# Fitting an antibody to an LpdD-like domain

The surface covered by this antibody Fv is mostly helical, with hydrophobic side chains bordered by charged ones. It belongs to an LpdD-like chaperone-like domain-containing protein from Eubacteriales.

Target sequence: MEDMIEIKRTKGRVSLKLNAIHLGEDLCIIITGGDRPHLGAITVGSKDVEASTFCFPKHKEDHITKVLYELFTASFDKNIVLCCGIHVDKIMKSEIDAISALCIEMIEELKSIINV

Starting antibody: VH: QVQLQESGPGLVKPSETLSLTCTVSGGSVISRYSWQGWIRQPPGKGLEWIGSIYYDGSTYYNPSLKSRVTISVDTSKNQFSLKMNSMTAADTAVYYCARMLEFGFDDDEDVIRAFVHYWGQGTLVTVSS VL: QSALTQPPSVSGAPGQRVAISCTGSSANTGDDDNIHWYQQLPRTAPKLLIYGNRVRLSGVPDRFSGSQSGTSASLVITGLQPEDEADYFCQSFESSNGIVVFGTGTKVTVL

Numbering runs sequentially along each chain, and antibody residues are marked heavy or light. At the start, heavy CDR-H3 lay across target I64, V67, L71 and I96, CDR-H1 met target D62 and K66, and light CDR-L2 reached target E105 and E108.

Every structure and binding outcome here was computed, and none was measured. Each variant was compared with the parent sequence, meaning the best design up to that point.

## 1. Heavy S31D, R32K, F103V and V111L

Together, heavy S31D, R32K, F103V and V111L were predicted to be beneficial, and the variant became the parent sequence.

In CDR-H1, heavy D31 formed a salt bridge with target K66, which serine had only grazed, and heavy K32 preserved the bridge to target D62. In CDR-H3, heavy V103 kept target V67, S100 and I104 but gave up I64 and L68. Heavy L111 packed against target K93 and I96, as valine had. This variant alone could not apportion the credit.

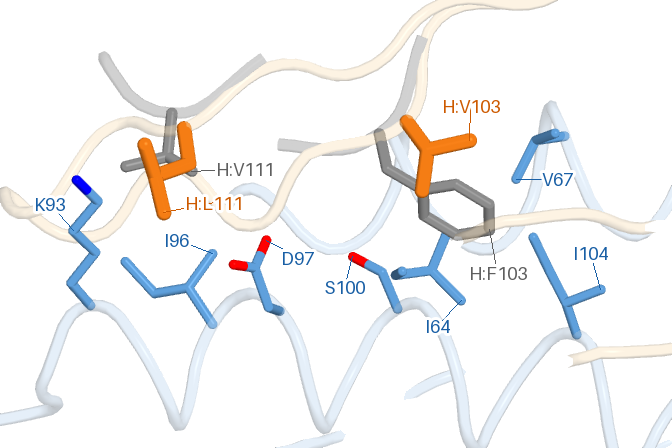
Heavy F103V and V111L near target V67, I96 and I104, with old side chains gray, new ones orange and target residues blue. Throughout, dashed lines are the polar contacts of just the one model drawn; the text follows the consensus of the predictions, so the two can differ.

## 2. Heavy Y33K, V103I and G104S, light R54N

Combining heavy Y33K, V103I and G104S with light R54N was predicted to be strongly deleterious.

Heavy Y33 had hydrogen-bonded to target D62 and packed against H63 and K66, whereas lysine merely brushed H63. Heavy I103 packed only on target I64, heavy S104 and light N54 made no stable contact, and the antibody shifted. Losing the aromatic ring plausibly contributed.

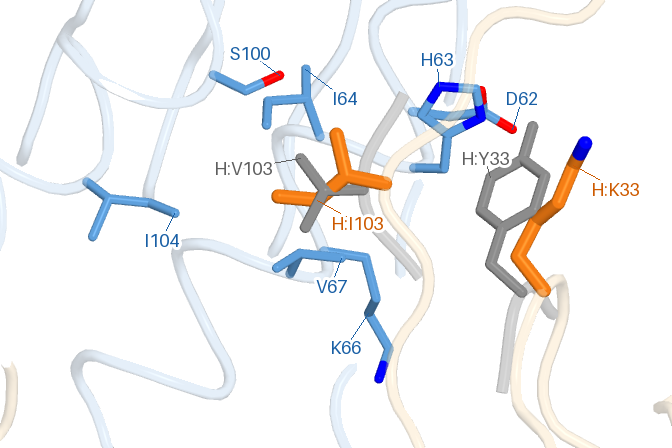
Heavy V103I and Y33K near target D62, H63, K66 and V67.

## 3. Heavy E102T and V103I, light L57K and S58G

The prediction for heavy E102T and V103I with light L57K and S58G was also strongly deleterious.

Heavy T102 lost glutamate's hydrogen bond and packing with target H63, although heavy I103 added target L68. In CDR-L2, light K57 hardly reached target E108 despite their opposite charges. Light G58 kept the backbone hydrogen bond to E108 but lost serine's packing. Thinner contact at both sites may explain the result.

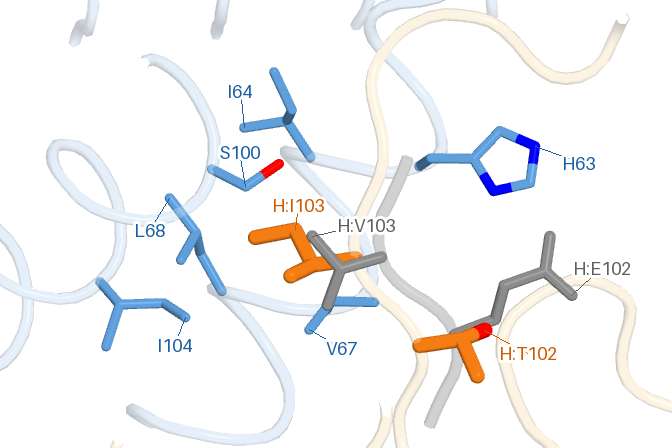
Heavy V103I and E102T near target H63, V67, L68 and I104.

## 4. Heavy V103I, D106G, L111N and H117D

Heavy V103I, D106G, L111N and H117D, all in CDR-H3, were predicted to be deleterious as a set.

Heavy H117 had hydrogen-bonded to the backbone of target E70 and packed on L71. Aspartate instead put a negative charge beside E70, a likely repulsion, and heavy Y118 lost that glutamate too. Heavy G106 dropped a backbone hydrogen bond to target K60, heavy N111 set a polar group against target I96, and heavy I103 added target I64.

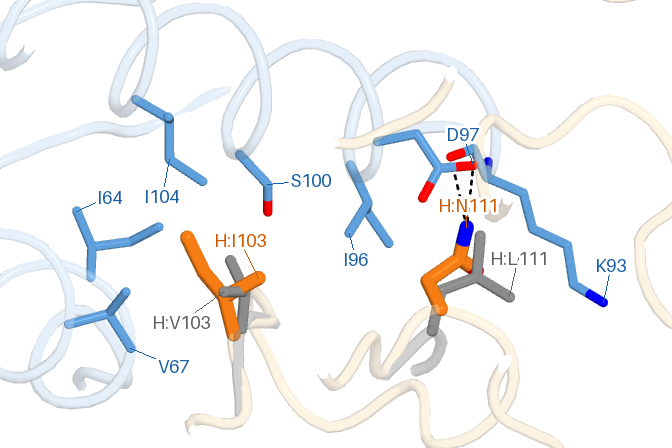
Heavy V103I and L111N near target I64, V67, K93 and I96.

## 5. Light V55I

On its own, light V55I was predicted to be beneficial, and it was carried forward.

Valine at this CDR-L2 position had packed against target I104 and E105, while isoleucine packed against A101 and E105. The extra carbon may fit better beside the small alanine. A salt bridge also appeared between heavy D110 and target K93, so part of the gain could have been indirect.

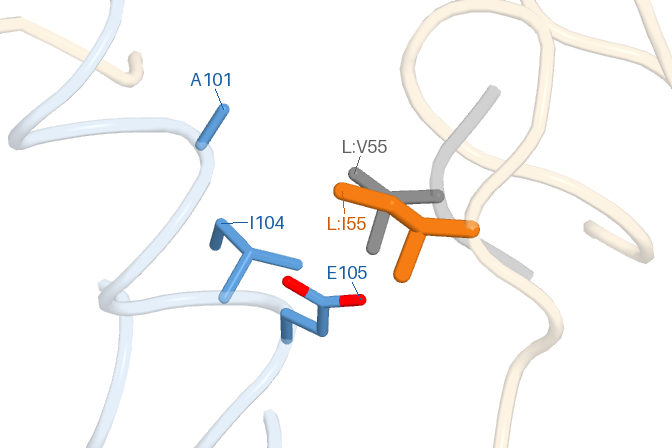
Light V55I near target A101, I104 and E105.

## 6. Heavy Y54D, F105W and H117D, light D33N

Heavy Y54D, F105W and H117D plus light D33N were predicted to be strongly deleterious.

The variant could not be placed reliably on the target, so its contacts were unknown. In the parent sequence, heavy F105 had nestled among target I64, I86, I91 and I99, where tryptophan may be too bulky. Heavy H117D again removed a contact residue, while heavy Y54 and light D33 had made little or no contact.

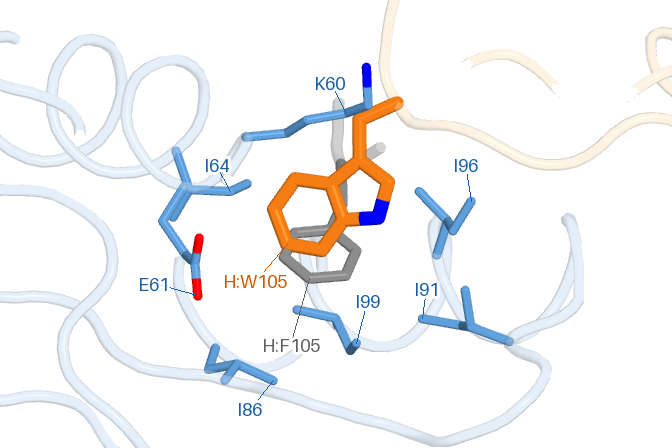
Heavy F105W near target I64, I86, I91 and I99.

## 7. Heavy Y54D

Tested alone, heavy Y54D was predicted to be deleterious.

Neither residue at this CDR-H2 position touched the target consistently. Elsewhere, heavy K32 stopped packing on target K66, and light S58 lost a hydrogen bond to target S112. The contacts offered no direct explanation.

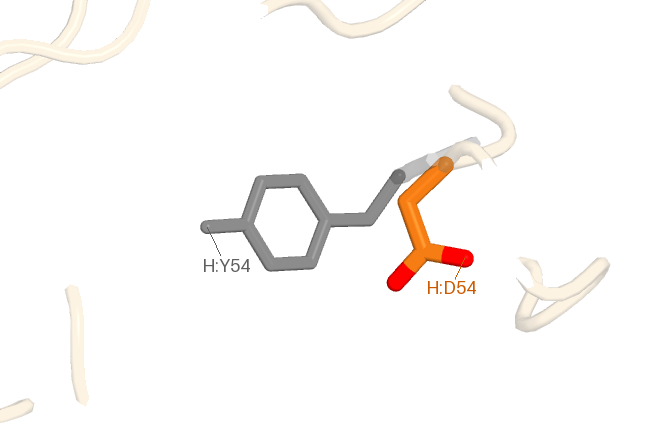
Heavy Y54D, with no target residue close enough to draw.

## 8. Heavy K32R, light D33E and I55L

A variant carrying heavy K32R with light D33E and I55L was predicted to be strongly deleterious.

Heavy R32 retained the salt bridge to target D62 but not the packing on K66. Light L55 traded target A101 for I104, and light E33 only skimmed target K93. Heavy D108 and D110 both lost their salt bridges to that lysine. These chemically conservative mutations may have added up to a poorer fit.

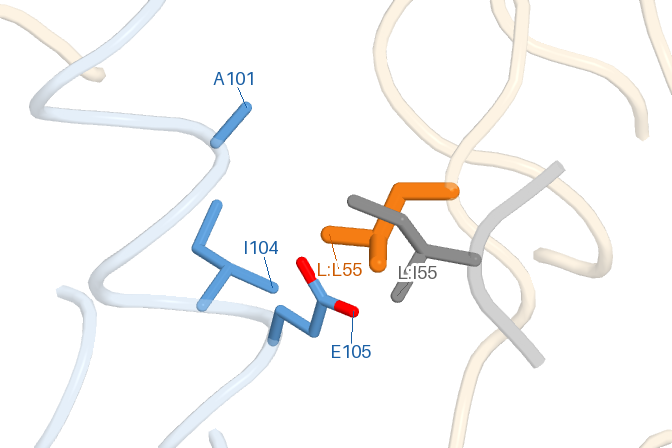
Light I55L near target A101, I104 and E105.

## 9. Heavy Y54D, G57E and G104K

Heavy Y54D, G57E and G104K were together predicted to be neutral, leaving the parent sequence in place.

Both CDR-H2 positions remained without lasting contacts. Heavy K104, however, packed against target H63, which glycine had scarcely reached. Since heavy Y54D had been deleterious alone, the other mutations seem to have offset it, perhaps through this packing.

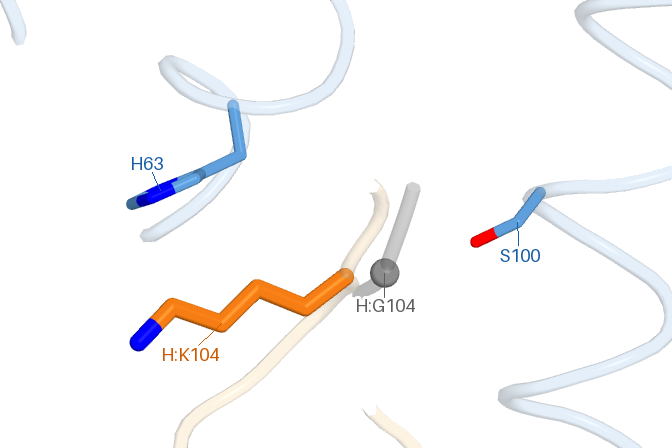
Heavy G104K near target H63 and S100.

## 10. Heavy E102I, G104K and D106G

The CDR-H3 combination of heavy E102I, G104K and D106G was predicted to be beneficial, and it became the new parent sequence.

Heavy I102 gave up a hydrogen bond to target H63 but still packed against it, now joined by heavy K104. Both side chains offer hydrocarbon surface suited to a histidine ring. Heavy G106 lost its packing on target I96, though glycine may have let the loop settle differently. None of these mutations was tested alone.

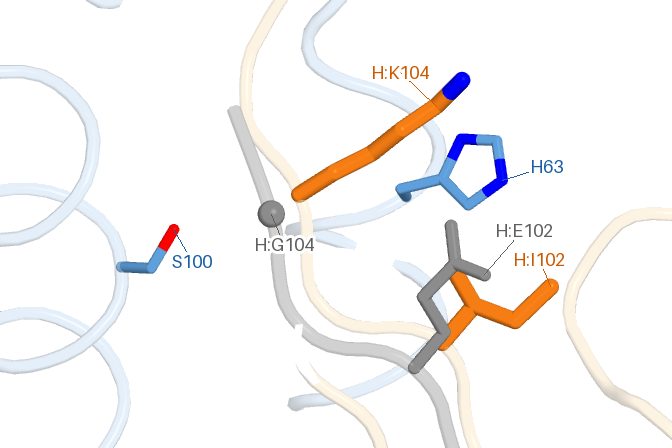
Heavy E102I and G104K near target H63 and S100.

## 11. Heavy Y33T and Y118H, light I55F

For heavy Y33T and Y118H with light I55F, the predicted effect was strongly deleterious.

Heavy T33 still packed on target H63 and K66 and added V67, but lost T53 and the hydrogen bond to D62. Heavy H118 failed to maintain tyrosine's hydrogen bond and packing with target E70. Light F55 swapped target A101 for I104. The shorter heavy-chain replacements probably could not reach the tyrosines' acidic partners.

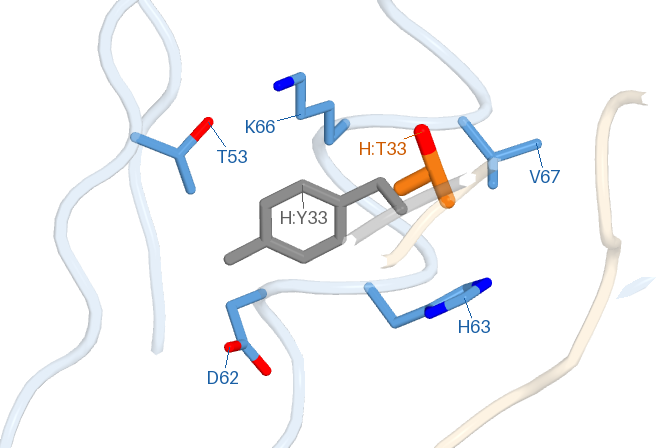
Heavy Y33T near target T53, D62, H63, K66 and V67.

## 12. Heavy G26I

Heavy G26I was predicted to be neutral and was not kept.

Neither glycine nor isoleucine at this CDR-H1 position held a contact with the target. Heavy S28 lost its backbone hydrogen bond to target E50, while heavy D108 regained its bridge to target K93, changes that may have balanced out.

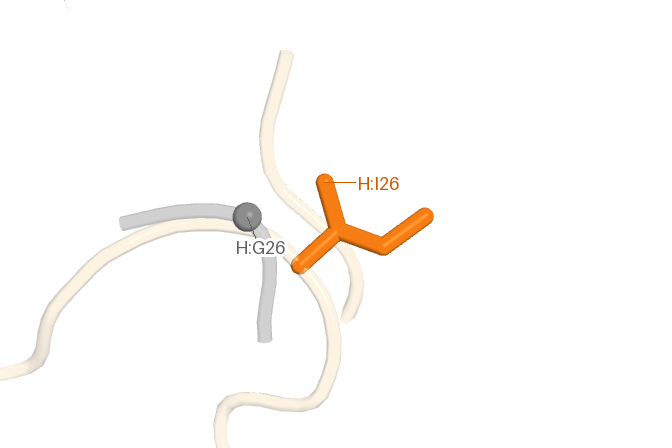
Heavy G26I, with no target residue within drawing range.

## 13. Heavy G27N and D108K, light Y51D

Introducing heavy G27N and D108K alongside light Y51D was predicted to be strongly deleterious.

Heavy N27 gained a hydrogen bond to target K66. However, heavy K108 lost touch with the target, its charge now matching that of target K93. Light Y51, a framework residue, had packed on target I104, which the short, charged aspartate barely reached. Heavy F115 and Y118 also lost packing, and these losses apparently outweighed the gain.

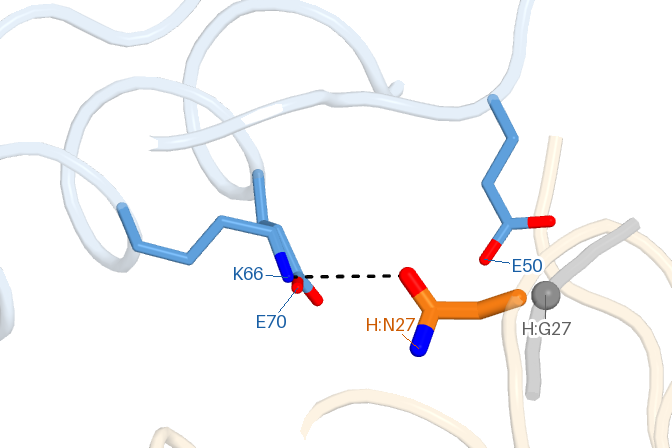
Heavy G27N near target E50, K66 and E70.

## 14. Heavy V103F

Restoring the starting residue through heavy V103F was predicted to be deleterious.

Valine had packed only on target I104, while phenylalanine also reached H63, I64, V67 and S100. Broader contact therefore did not mean a better design. The ring may have crowded this space, although the contacts did not establish that.

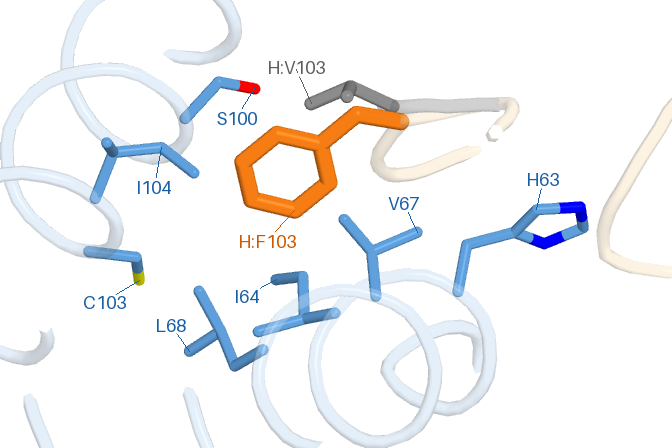
Heavy V103F near target H63, I64, V67, S100 and I104.

## 15. Heavy D31S

The reversion heavy D31S was likewise predicted to be deleterious.

Aspartate had formed a salt bridge with target K66, whereas serine made no persistent contact. Because this was the only mutation, it supported a real preference in the models for an acid facing that lysine.

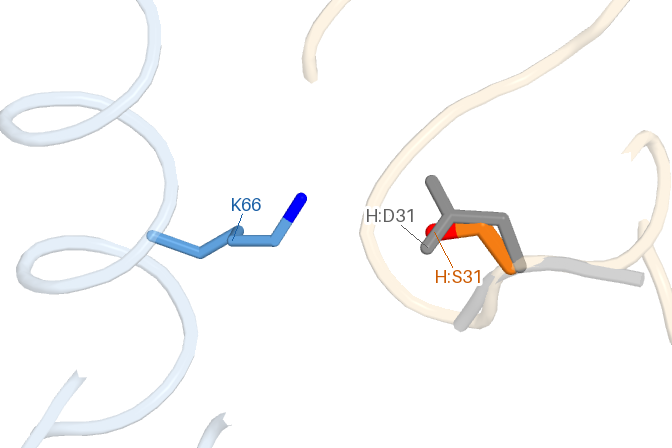
Heavy D31S beside target K66.

## What the predictions favor on this target

The best design was variant 10, carrying heavy S31D, R32K, E102I, F103V, G104K, D106G and V111L with light V55I. It was predicted to be far better than the start, with a confidently modelled interface.

Final antibody: VH: QVQLQESGPGLVKPSETLSLTCTVSGGSVIDKYSWQGWIRQPPGKGLEWIGSIYYDGSTYYNPSLKSRVTISVDTSKNQFSLKMNSMTAADTAVYYCARMLIVKFGDDEDLIRAFVHYWGQGTLVTVSS VL: QSALTQPPSVSGAPGQRVAISCTGSSANTGDDDNIHWYQQLPRTAPKLLIYGNRIRLSGVPDRFSGSQSGTSASLVITGLQPEDEADYFCQSFESSNGIVVFGTGTKVTVL

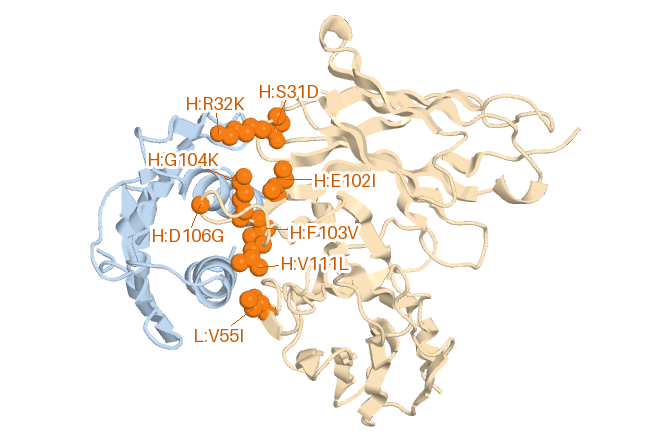
The final complex, with the target pale blue, the antibody pale orange and side chains that differ from the start as orange spheres.

The predictions favored hydrophobic side chains of the right size along the target's helices. Single mutations supported valine over phenylalanine at heavy 103 and isoleucine over valine at light 55. Heavy F105 occupied the target's isoleucine cluster, heavy F115 covered target V67 and L71, light Y51 met target I104, and heavy I102 and K104 packed on target H63.

Around that core, the models favored complementary charges, most clearly heavy D31 against target K66. Heavy K32, D107, D110 and R113 paired with target D62, K60, K93 and D97, respectively, and light R54 with target E105. Heavy Y33 held target D62, while heavy H117 and Y118 held target E70.

The predictions argued against heavy Y54D, even without a direct contact. More tentatively, since the evidence came from combined mutations, they disfavored replacing the interface tyrosines, enlarging heavy F105, or placing an acid at heavy 117 beside target E70.